Fitting an antibody to a bacterial DUF6894 domain

How does an antibody grip a surface where acidic side chains lie among hydrophobic ones? Covering a carboxylate strips away water and calls for a polar partner in return, while a nonpolar neighbor needs a close fit. This is the problem posed by a bacterial DUF6894 domain-containing protein, at a site made of helix, strand and loop.

Target sequence: MPIFFIHSRRGGEIVRDVEGQELPGLEAAQAAATATVRELLADEIKHAKGPTLEAMIIADENGKELMTVRAKDILPEPLK

Starting antibody Fv: VH: DVQLVESGGGLVQPGGSRKLSCAASGFSFGVYSMHWVRQAPEKGLEWVAYIRLGQGSKYYADTVKGRFTISRDNPKNTLFLQMTSLRSEDTAMYYCARYSGPHYSDYQGMGVWGAGTTVTVSS VL: DIQLTQSPASLAVSLGQRVTISCRASESVRFDGKNYLQWYQQKPGQPPKLLIYAASKLQSGVPARFSGSGSGTDFSLNIHPVEEDDIAMYFCQQSLGRTKTFGGGTKLEIK

Co-folded model of the target and the binder:
Amino acid sequence: MPIFFIHSRRGGEIVRDVEGQELPGLEAAQAAATATVRELLADEIKHAKGPTLEAMIIADENGKELMTVRAKDILPEPLK
Amino acid sequence: DVQLVESGGGLVQPGGSRKLSCAASGFSFGVYSMHWVRQAPEKGLEWVAYIRLGQGSKYYADTVKGRFTISRDNPKNTLFLQMTSLRSEDTAMYYCARYSGPHYSDYQGMGVWGAGTTVTVSS
Amino acid sequence: DIQLTQSPASLAVSLGQRVTISCRASESVRFDGKNYLQWYQQKPGQPPKLLIYAASKLQSGVPARFSGSGSGTDFSLNIHPVEEDDIAMYFCQQSLGRTKTFGGGTKLEIK
């Protein structure tokens, strides 16, 4: 099963995923990152702590960035 | 008001099973990676298992792999450790710990700990 | 697994002196410019308390007489000046690997 690394960007800084996660493919990695972005945004609305999440960046084992899940793209149309 | 409370310890015979619980409060449980760490009497700390935020990947120390299962119930703010095939060397205080930051990988360490629950494996 | 070796296993010092505790990793715990190395204090009957993260960063509420240094495979915890409240076990821990191993511990006593 392929390994994906899901990094996060906050305040312009990237916090690296150093362990990775085995997922069946890029679509599964996108679904995992989307769910996590959604949960983190909900938490940040409640608790207003530090820089807000900007994006999650999905990379492969070689560090190649495959996809970016932007927080802005997860918000409903009226909030964009 | 961040708090972790372990429960489910006690005396168990070799070869037996035990399920530990860790009740979390005061933070958004589901966005934190969670750990079990144990300490045998008069010994050092031994990391046991970790589950990544959400319902992410699970990782185990070699000493417990195949016998212990970490899991979480995020709606109930509860972390679990299912222990089977218990041995005398599993006798320890078991701590629940939270990584300091809500990232998949956290270089900031385990900033929140419970008080622990004791498992004693004795015939 | 990344093994961590602490030294010394125990030591006793006079109040006000400097203590240096060493932690050596079997492979580098540095990645992307960060050291995935923490230090914990544990007093008898208590859970561990995080002191230092990322090799050198002081956890909130920890006195400035604690400091950490090192990079890659070689790390140190320094306590200066040593106070009575510092009687405890001290552990290093790495968080880079998929297994999050601890060092064997160092017992600090006051003469």

All structures here are predictions, and each verdict on binding is computed from the modelled interface rather than measured. Antibody residues are marked VH or VL and numbered sequentially along each chain; all others belong to the target. Each candidate is built on, and compared with, the template, meaning the best design so far.

Q: What happens when VL Asp32 in CDR-L1 changes to Gly?

A: The candidate scores about level with the template, which stays in place. Glycine gives up the salt bridge to target Arg16, and the nearby bridge from VL Lys34 to target Glu13 also goes. These charge pairs may add little, or new contacts made by VH may offset their loss.

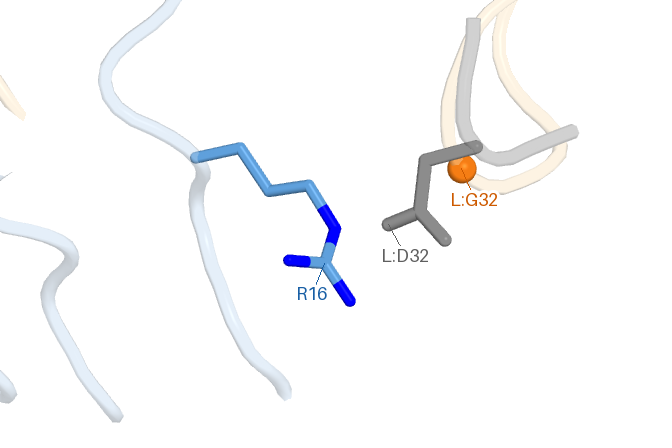
VL Asp32 to Gly beside target Arg16, with the old side chain in gray, the new in orange and target residues in blue. Each close-up shows one of several predicted models, with close polar atoms joined by dashes; a bond that most other predictions lack is treated as absent in the text.

Q: How does VH Tyr50 to Arg, in CDR-H2, fare?

A: Predicted affinity is essentially unchanged, and the substitution is not kept. Tyrosine lies against target Glu19 and hydrogen bonds to it, whereas arginine forms a salt bridge. VH Tyr59 also loses its hydrogen bond to the backbone of target Gly20. Since Glu19 already pairs with VH Arg52 and VL Lys100, another positive charge may have little to offer.

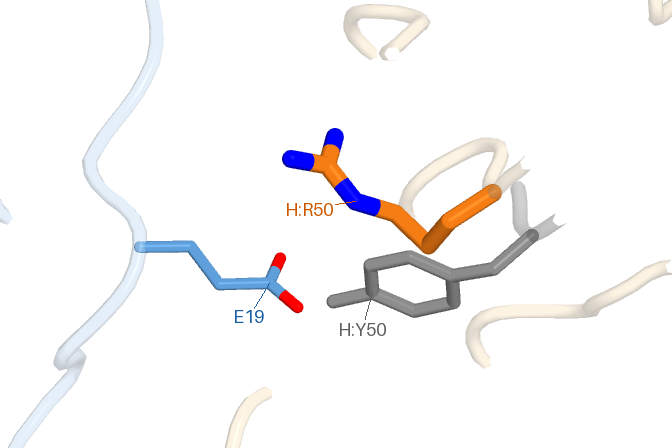
VH Tyr50 to Arg, with target Glu19.

Q: What follows from VL Tyr36 to Gly in CDR-L1?

A: Predicted affinity falls, so tyrosine stays. Its ring rests on Val18 in the target's loop, while glycine makes no lasting contact. Several other interactions disappear, including that of VH Tyr104 with target Ile6. The ring probably both shields the valine from water and steadies the surrounding interface.

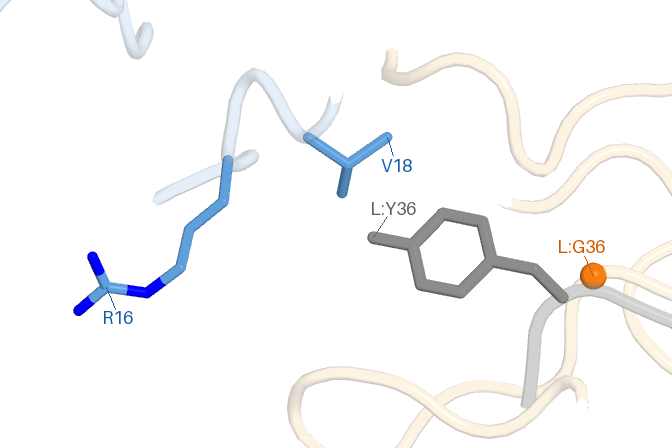
VL Tyr36 to Gly, with target Arg16 and Val18.

Q: What does VH Ser57 to Lys do in CDR-H2?

A: This candidate scores below the template and is dropped. Serine only grazes target Gln21 and Glu22, and lysine brushes Glu22 without forming a salt bridge. Meanwhile, VH Tyr59 and VL Arg98 lose hydrogen bonds to the target loop's backbone, and VH Leu53 leaves target Thr36. The longer side chain seems to disturb its surroundings without gaining a partner.

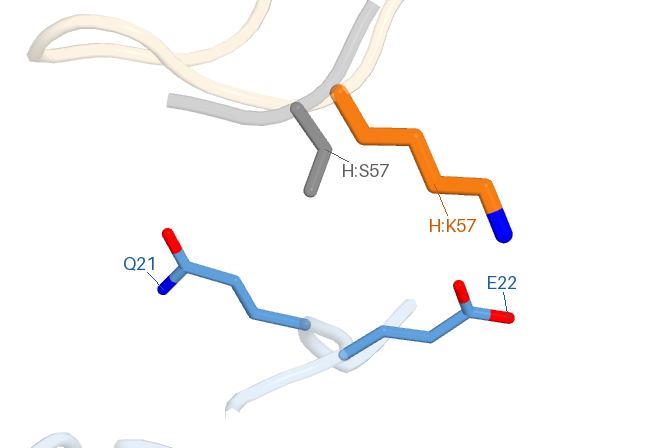
VH Ser57 to Lys, with target Gln21 and Glu22.

Q: What is the effect of VH Ser28 to Thr in CDR-H1?

A: Predicted affinity rises, and the candidate becomes the template. Serine sits against Asp43 on the target's helix; threonine holds that contact and is modelled with a hydrogen bond to it. VH Arg52 also gains a hydrogen bond to target Gln21. Serine and threonine both carry a hydroxyl, so the advantage may lie in threonine's branched, less mobile shape.

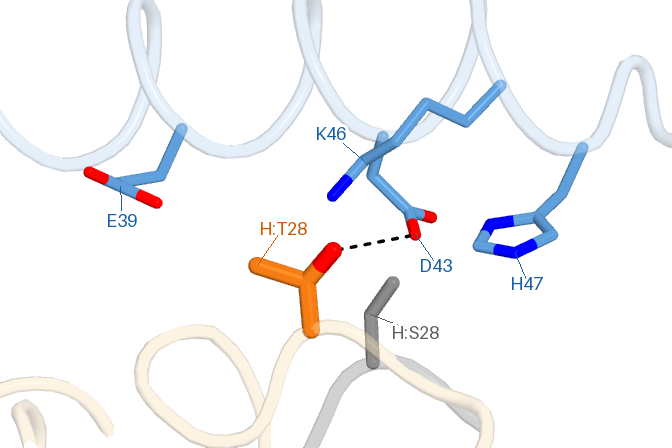
VH Ser28 to Thr, with target Glu39, Asp43, Lys46 and His47.

Q: How does VH Gly30 to Arg, in the same loop, compare?

A: It scores above the template and is carried forward with VH Thr28. Glycine has no stable contact, but arginine reaches the target's helix and lies against Glu39. A long, positive side chain suits this acidic spot, which plausibly outweighs a lost hydrogen bond between VH Ser105 and target Asp17.

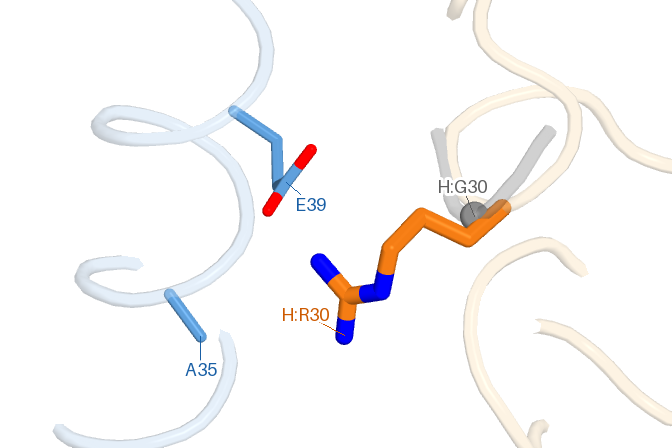
VH Gly30 to Arg, with target Ala35 and Glu39.

Q: What happens when VH Ser105 in CDR-H3 becomes Val?

A: Predicted affinity falls sharply, and the template stands. Serine nestles against target Asp17 and hydrogen bonds to Glu19 and the backbone of Val18. Valine has no hydroxyl and only skims target Val15. In this template, the likely cost is giving up a polar hold on the loop with little in exchange.

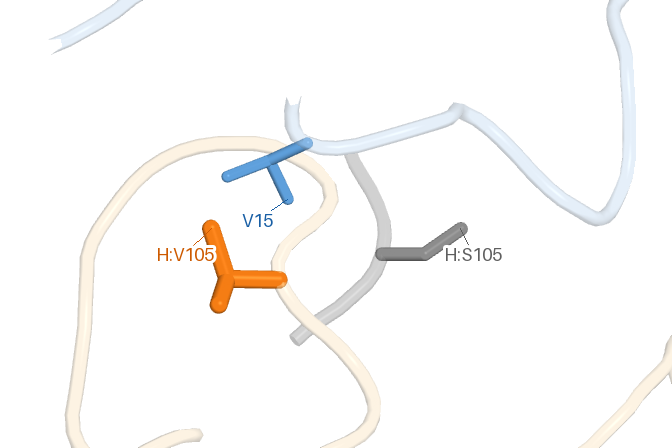
VH Ser105 to Val near target Val15, with the old binder overlaid on the new pose.

Q: What comes of VH His103 to Gly, also in CDR-H3?

A: The candidate scores below the template and is set aside. Histidine hydrogen bonds to target Ser8 and touches Arg10 and Val15 on the strands; glycine does none of this. VH Ser105 also loses its hold on the target's loop, and VH Asp106 comes close to the like-charged target Glu19. Part of the penalty may therefore come from a rearranged CDR-H3.

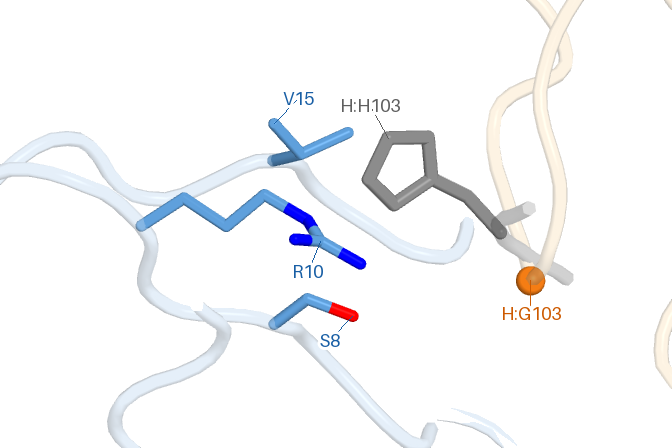
VH His103 to Gly, with target Ser8, Arg10 and Val15.

Q: How does VH Ser105 to Tyr fare?

A: It scores far below the template and is not kept. Tyrosine leans on target Val15, which VH His103 no longer touches, and serine's contacts with target Asp17, Val18 and Glu19 vanish. A hydroxyl at the far end of a ring apparently cannot stand in for one close to the backbone.

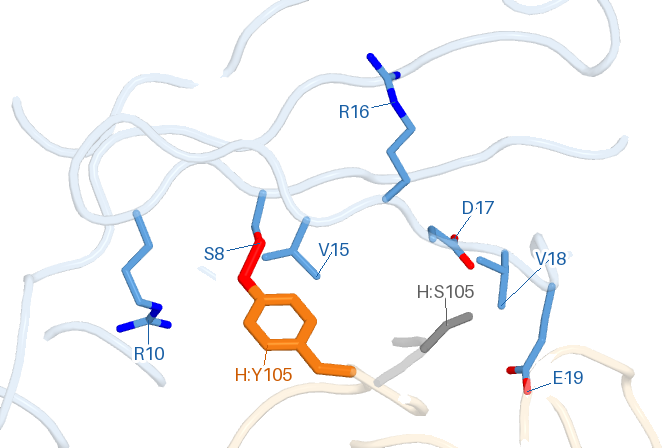
VH Ser105 to Tyr, with target Ser8, Arg10 and Val15 through Glu19.

Q: What if VH Thr28 to Ser and VH Arg30 to Gly, in CDR-H1, accompany VH Gly109 to Asp in CDR-H3?

A: Predicted affinity falls steeply, and none is adopted. VH Ser28 still hydrogen bonds to target Asp43 here, but VH Gly30 hardly reaches Glu39. VH position 109 has no steady target contact either way, yet VH His103 and Ser105 lose contacts, hinting that aspartate unsettles CDR-H3. That possibility cannot be separated from the reversal of two earlier gains.

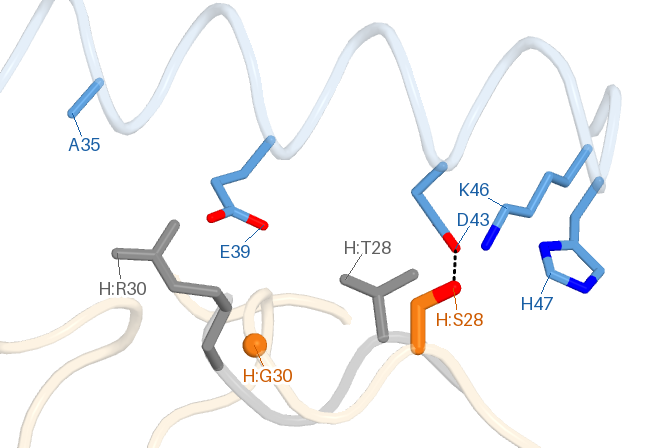
VH Thr28 to Ser and VH Arg30 to Gly, with target residues including Glu39 and Asp43.

Q: What does VL Gly97 to Ala do in CDR-L3?

A: The candidate scores far below the template, so glycine remains. Glycine only brushes target Glu19, alanine makes no lasting contact, and the other interactions are unchanged. The contacts do not explain so large a fall.

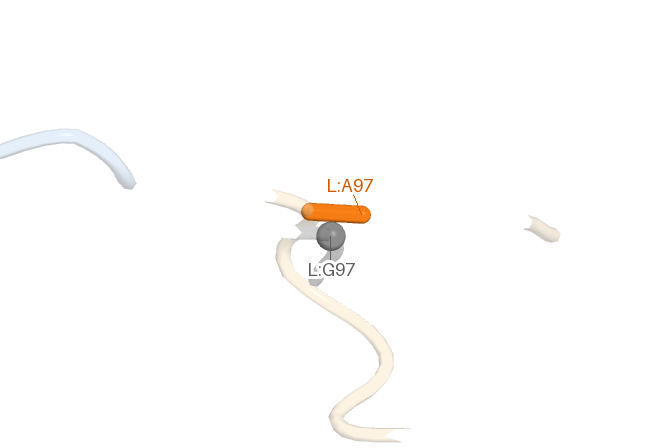
VL Gly97 to Ala, with no target residue near enough to draw.

Q: And VL Gly97 to Ser?

A: Predicted affinity again falls a long way, leaving the template unchanged. Serine, like glycine, just grazes target Glu19, but VH His103 loses target Val15, and VH Ser105 loses Asp17 and Val18. With two small replacements both costly, CDR-L3 may need a backbone shape or a tight clearance that only glycine allows.

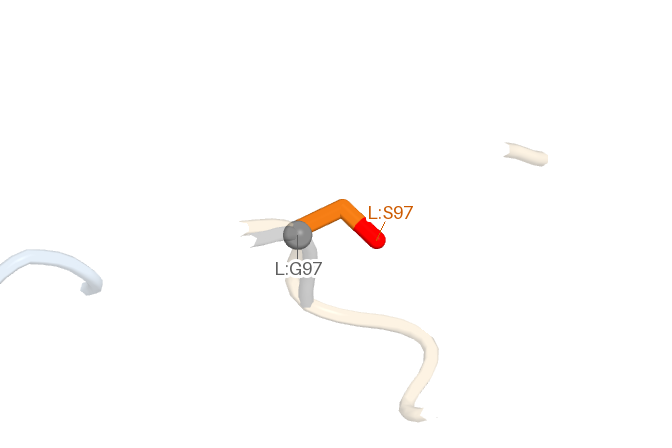
VL Gly97 to Ser, with no target residue within drawing range.

Q: What results from VH Val31 to Ala in CDR-H1, VH Gly56 to Ala in CDR-H2 and VL Leu96 to Ala in CDR-L3?

A: Together they score far below the template and are discarded. VH Ala31 keeps target Glu39 but loses Leu40, VH Ala56 loses a faint contact with Gln21, and VL Ala96 scarcely reaches Val18, which leucine covers. Thinner hydrophobic packing is a reasonable explanation, though no single substitution can be blamed.

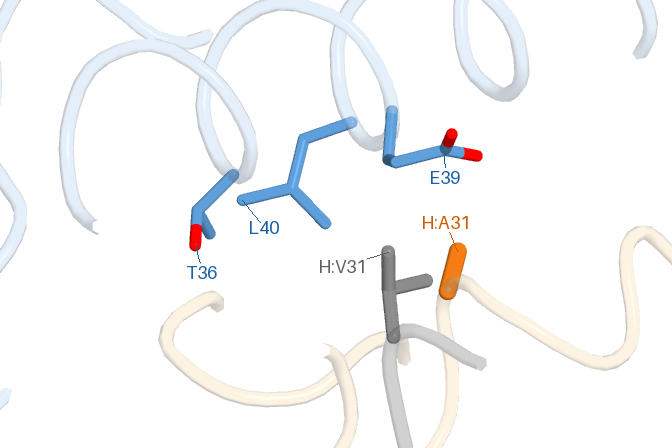
VH Val31 to Ala, with target Thr36, Glu39 and Leu40.

Q: How does VL Leu96 to His fare by itself?

A: Predicted affinity falls markedly, and leucine is retained. Histidine fails to keep the contact with target Val18. Farther away, VH Leu53 parts from target Thr36, and VH His103 from Ser8 and Val15. A flat, polar ring seems a poor replacement for an aliphatic side chain against valine.

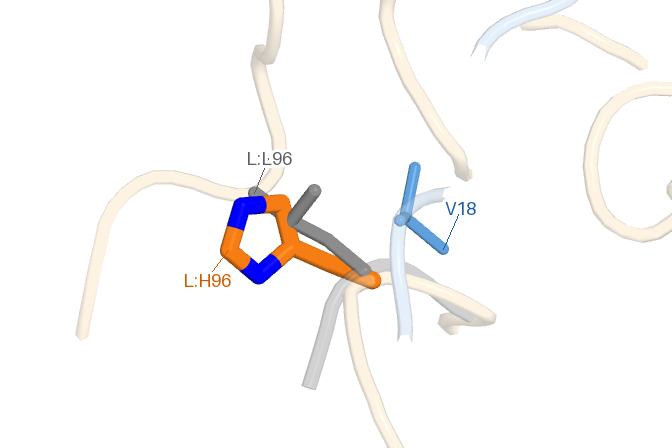
VL Leu96 to His, with target Val18.

Q: What happens with VH Ser105 to Val and VH Asp106 to Ser in CDR-H3, plus VL Phe31 to Tyr in CDR-L1?

A: The candidate scores above the template and replaces it, carrying all three substitutions forward. VH Val105 trades serine's hydrogen bonds for packing against target Val15. VH Ser106 lightly touches target Val18 and Glu19, where aspartate has no steady contact, and VL Tyr31 keeps phenylalanine's contacts with Arg16 and Val18. Elsewhere, VH Leu53 picks up target Leu40 as VH Val31 and Pro102 release it, and VH Ser57 gains a hydrogen bond to Gln21.

Because VH Ser105 to Val alone scores far below the same template, its companions evidently matter. Removing a negative charge near the acidic target loop may let CDR-H3 settle differently, but neither companion is tested alone.

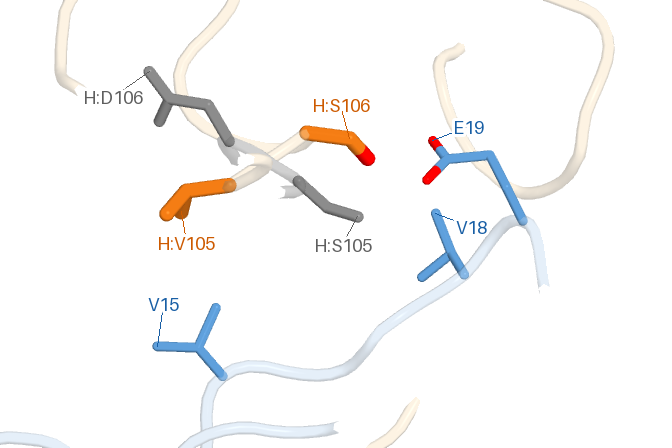
VH Ser105 to Val and VH Asp106 to Ser near target Val15, Val18 and Glu19, with the old binder overlaid on the new pose.

Q: What is the effect of VH Ser100 to Lys in CDR-H3, VL Arg30 to Leu in CDR-L1 and VL Ala55 to Gly in CDR-L2?

A: Predicted affinity holds about steady, and the template stays. None of these positions has a stable target contact before or after, which is consistent with so little response to changes in size and charge.

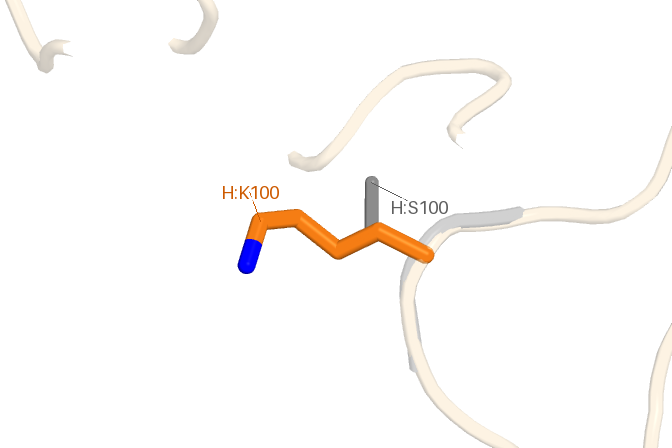
VH Ser100 to Lys, with no target residue close enough to show.

Q: What comes of VH Leu53 to Met and VH Ser57 to Ala in CDR-H2, with VH His103 to Gly in CDR-H3?

A: The candidate scores roughly even with the template and is not adopted. VH Met53 touches target Thr36 as well as Leu40, while VH Ala57 stays against Gln21 without the hydrogen bond. Glycine gives up histidine's packing, which in this template is against target Leu40 and Met56. VH Tyr107 takes over target Val15 from VH Val105. Histidine may matter less in the altered CDR-H3, or the other substitutions may compensate.

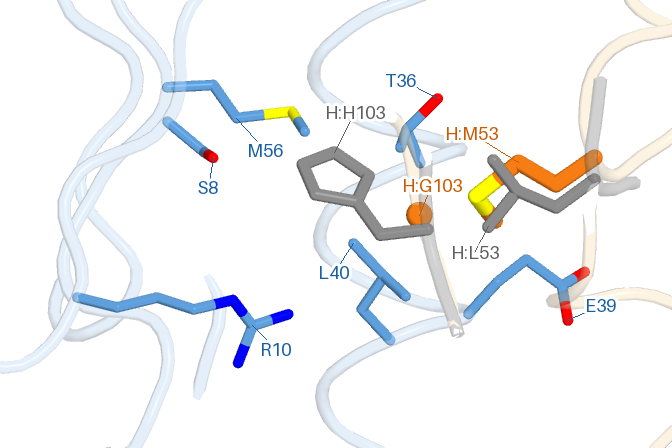
VH Leu53 to Met and VH His103 to Gly, with target residues including Thr36, Leu40 and Met56.

The best design overall combines VH Ser28 to Thr, VH Gly30 to Arg, VH Ser105 to Val, VH Asp106 to Ser and VL Phe31 to Tyr. It scores far above the starting antibody, and its interface is predicted with confidence.

Final design: VH: DVQLVESGGGLVQPGGSRKLSCAASGFTFRVYSMHWVRQAPEKGLEWVAYIRLGQGSKYYADTVKGRFTISRDNPKNTLFLQMTSLRSEDTAMYYCARYSGPHYVSYQGMGVWGAGTTVTVSS VL: DIQLTQSPASLAVSLGQRVTISCRASESVRYDGKNYLQWYQQKPGQPPKLLIYAASKLQSGVPARFSGSGSGTDFSLNIHPVEEDDIAMYFCQQSLGRTKTFGGGTKLEIK

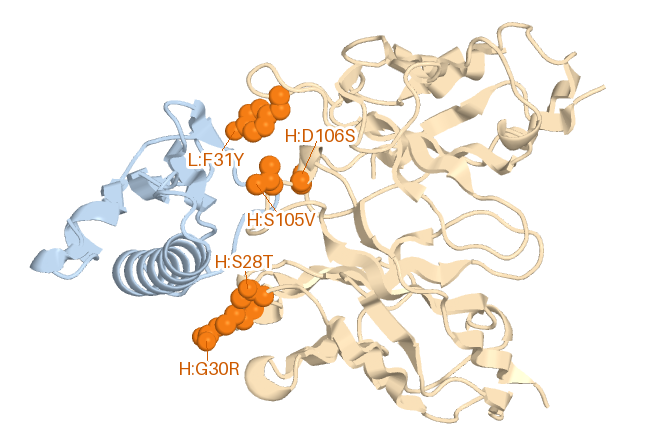
The whole final complex, with the target in pale blue, the binder in pale orange and side chains that differ from the start as orange spheres.

The predictions favor a binder that meets this target's acids with positive charges and hydroxyls that actually reach them. On the helix, VH Thr28 hydrogen bonds to target Asp43, and VH Arg30 forms a salt bridge with Glu39. At the loop, VH Arg52 pairs with target Asp17 and Glu19, VL Lys100 with Glu19, and VL Arg98 with Glu22, while VH Ser57 and Tyr59 add hydrogen bonds. Further positive charge brings no predicted gain at VH position 50 and a loss at VH position 57.

They also favor nonpolar cover for target Val18, from leucine at VL position 96 and aromatic rings at VL positions 31 and 36. In CDR-H3, VH His103 and Tyr104 sit against the target, and VH position 105 depends on context: serine bonds to the target's loop, whereas valine packs against Val15 and scores well only alongside VH Ser106 and VL Tyr31. The changes to avoid, by these predictions, are stripping the ring from VL Tyr36, making VL Leu96 polar, adding a side chain at VL Gly97, and replacing VH His103 or Ser105 alone in the original CDR-H3.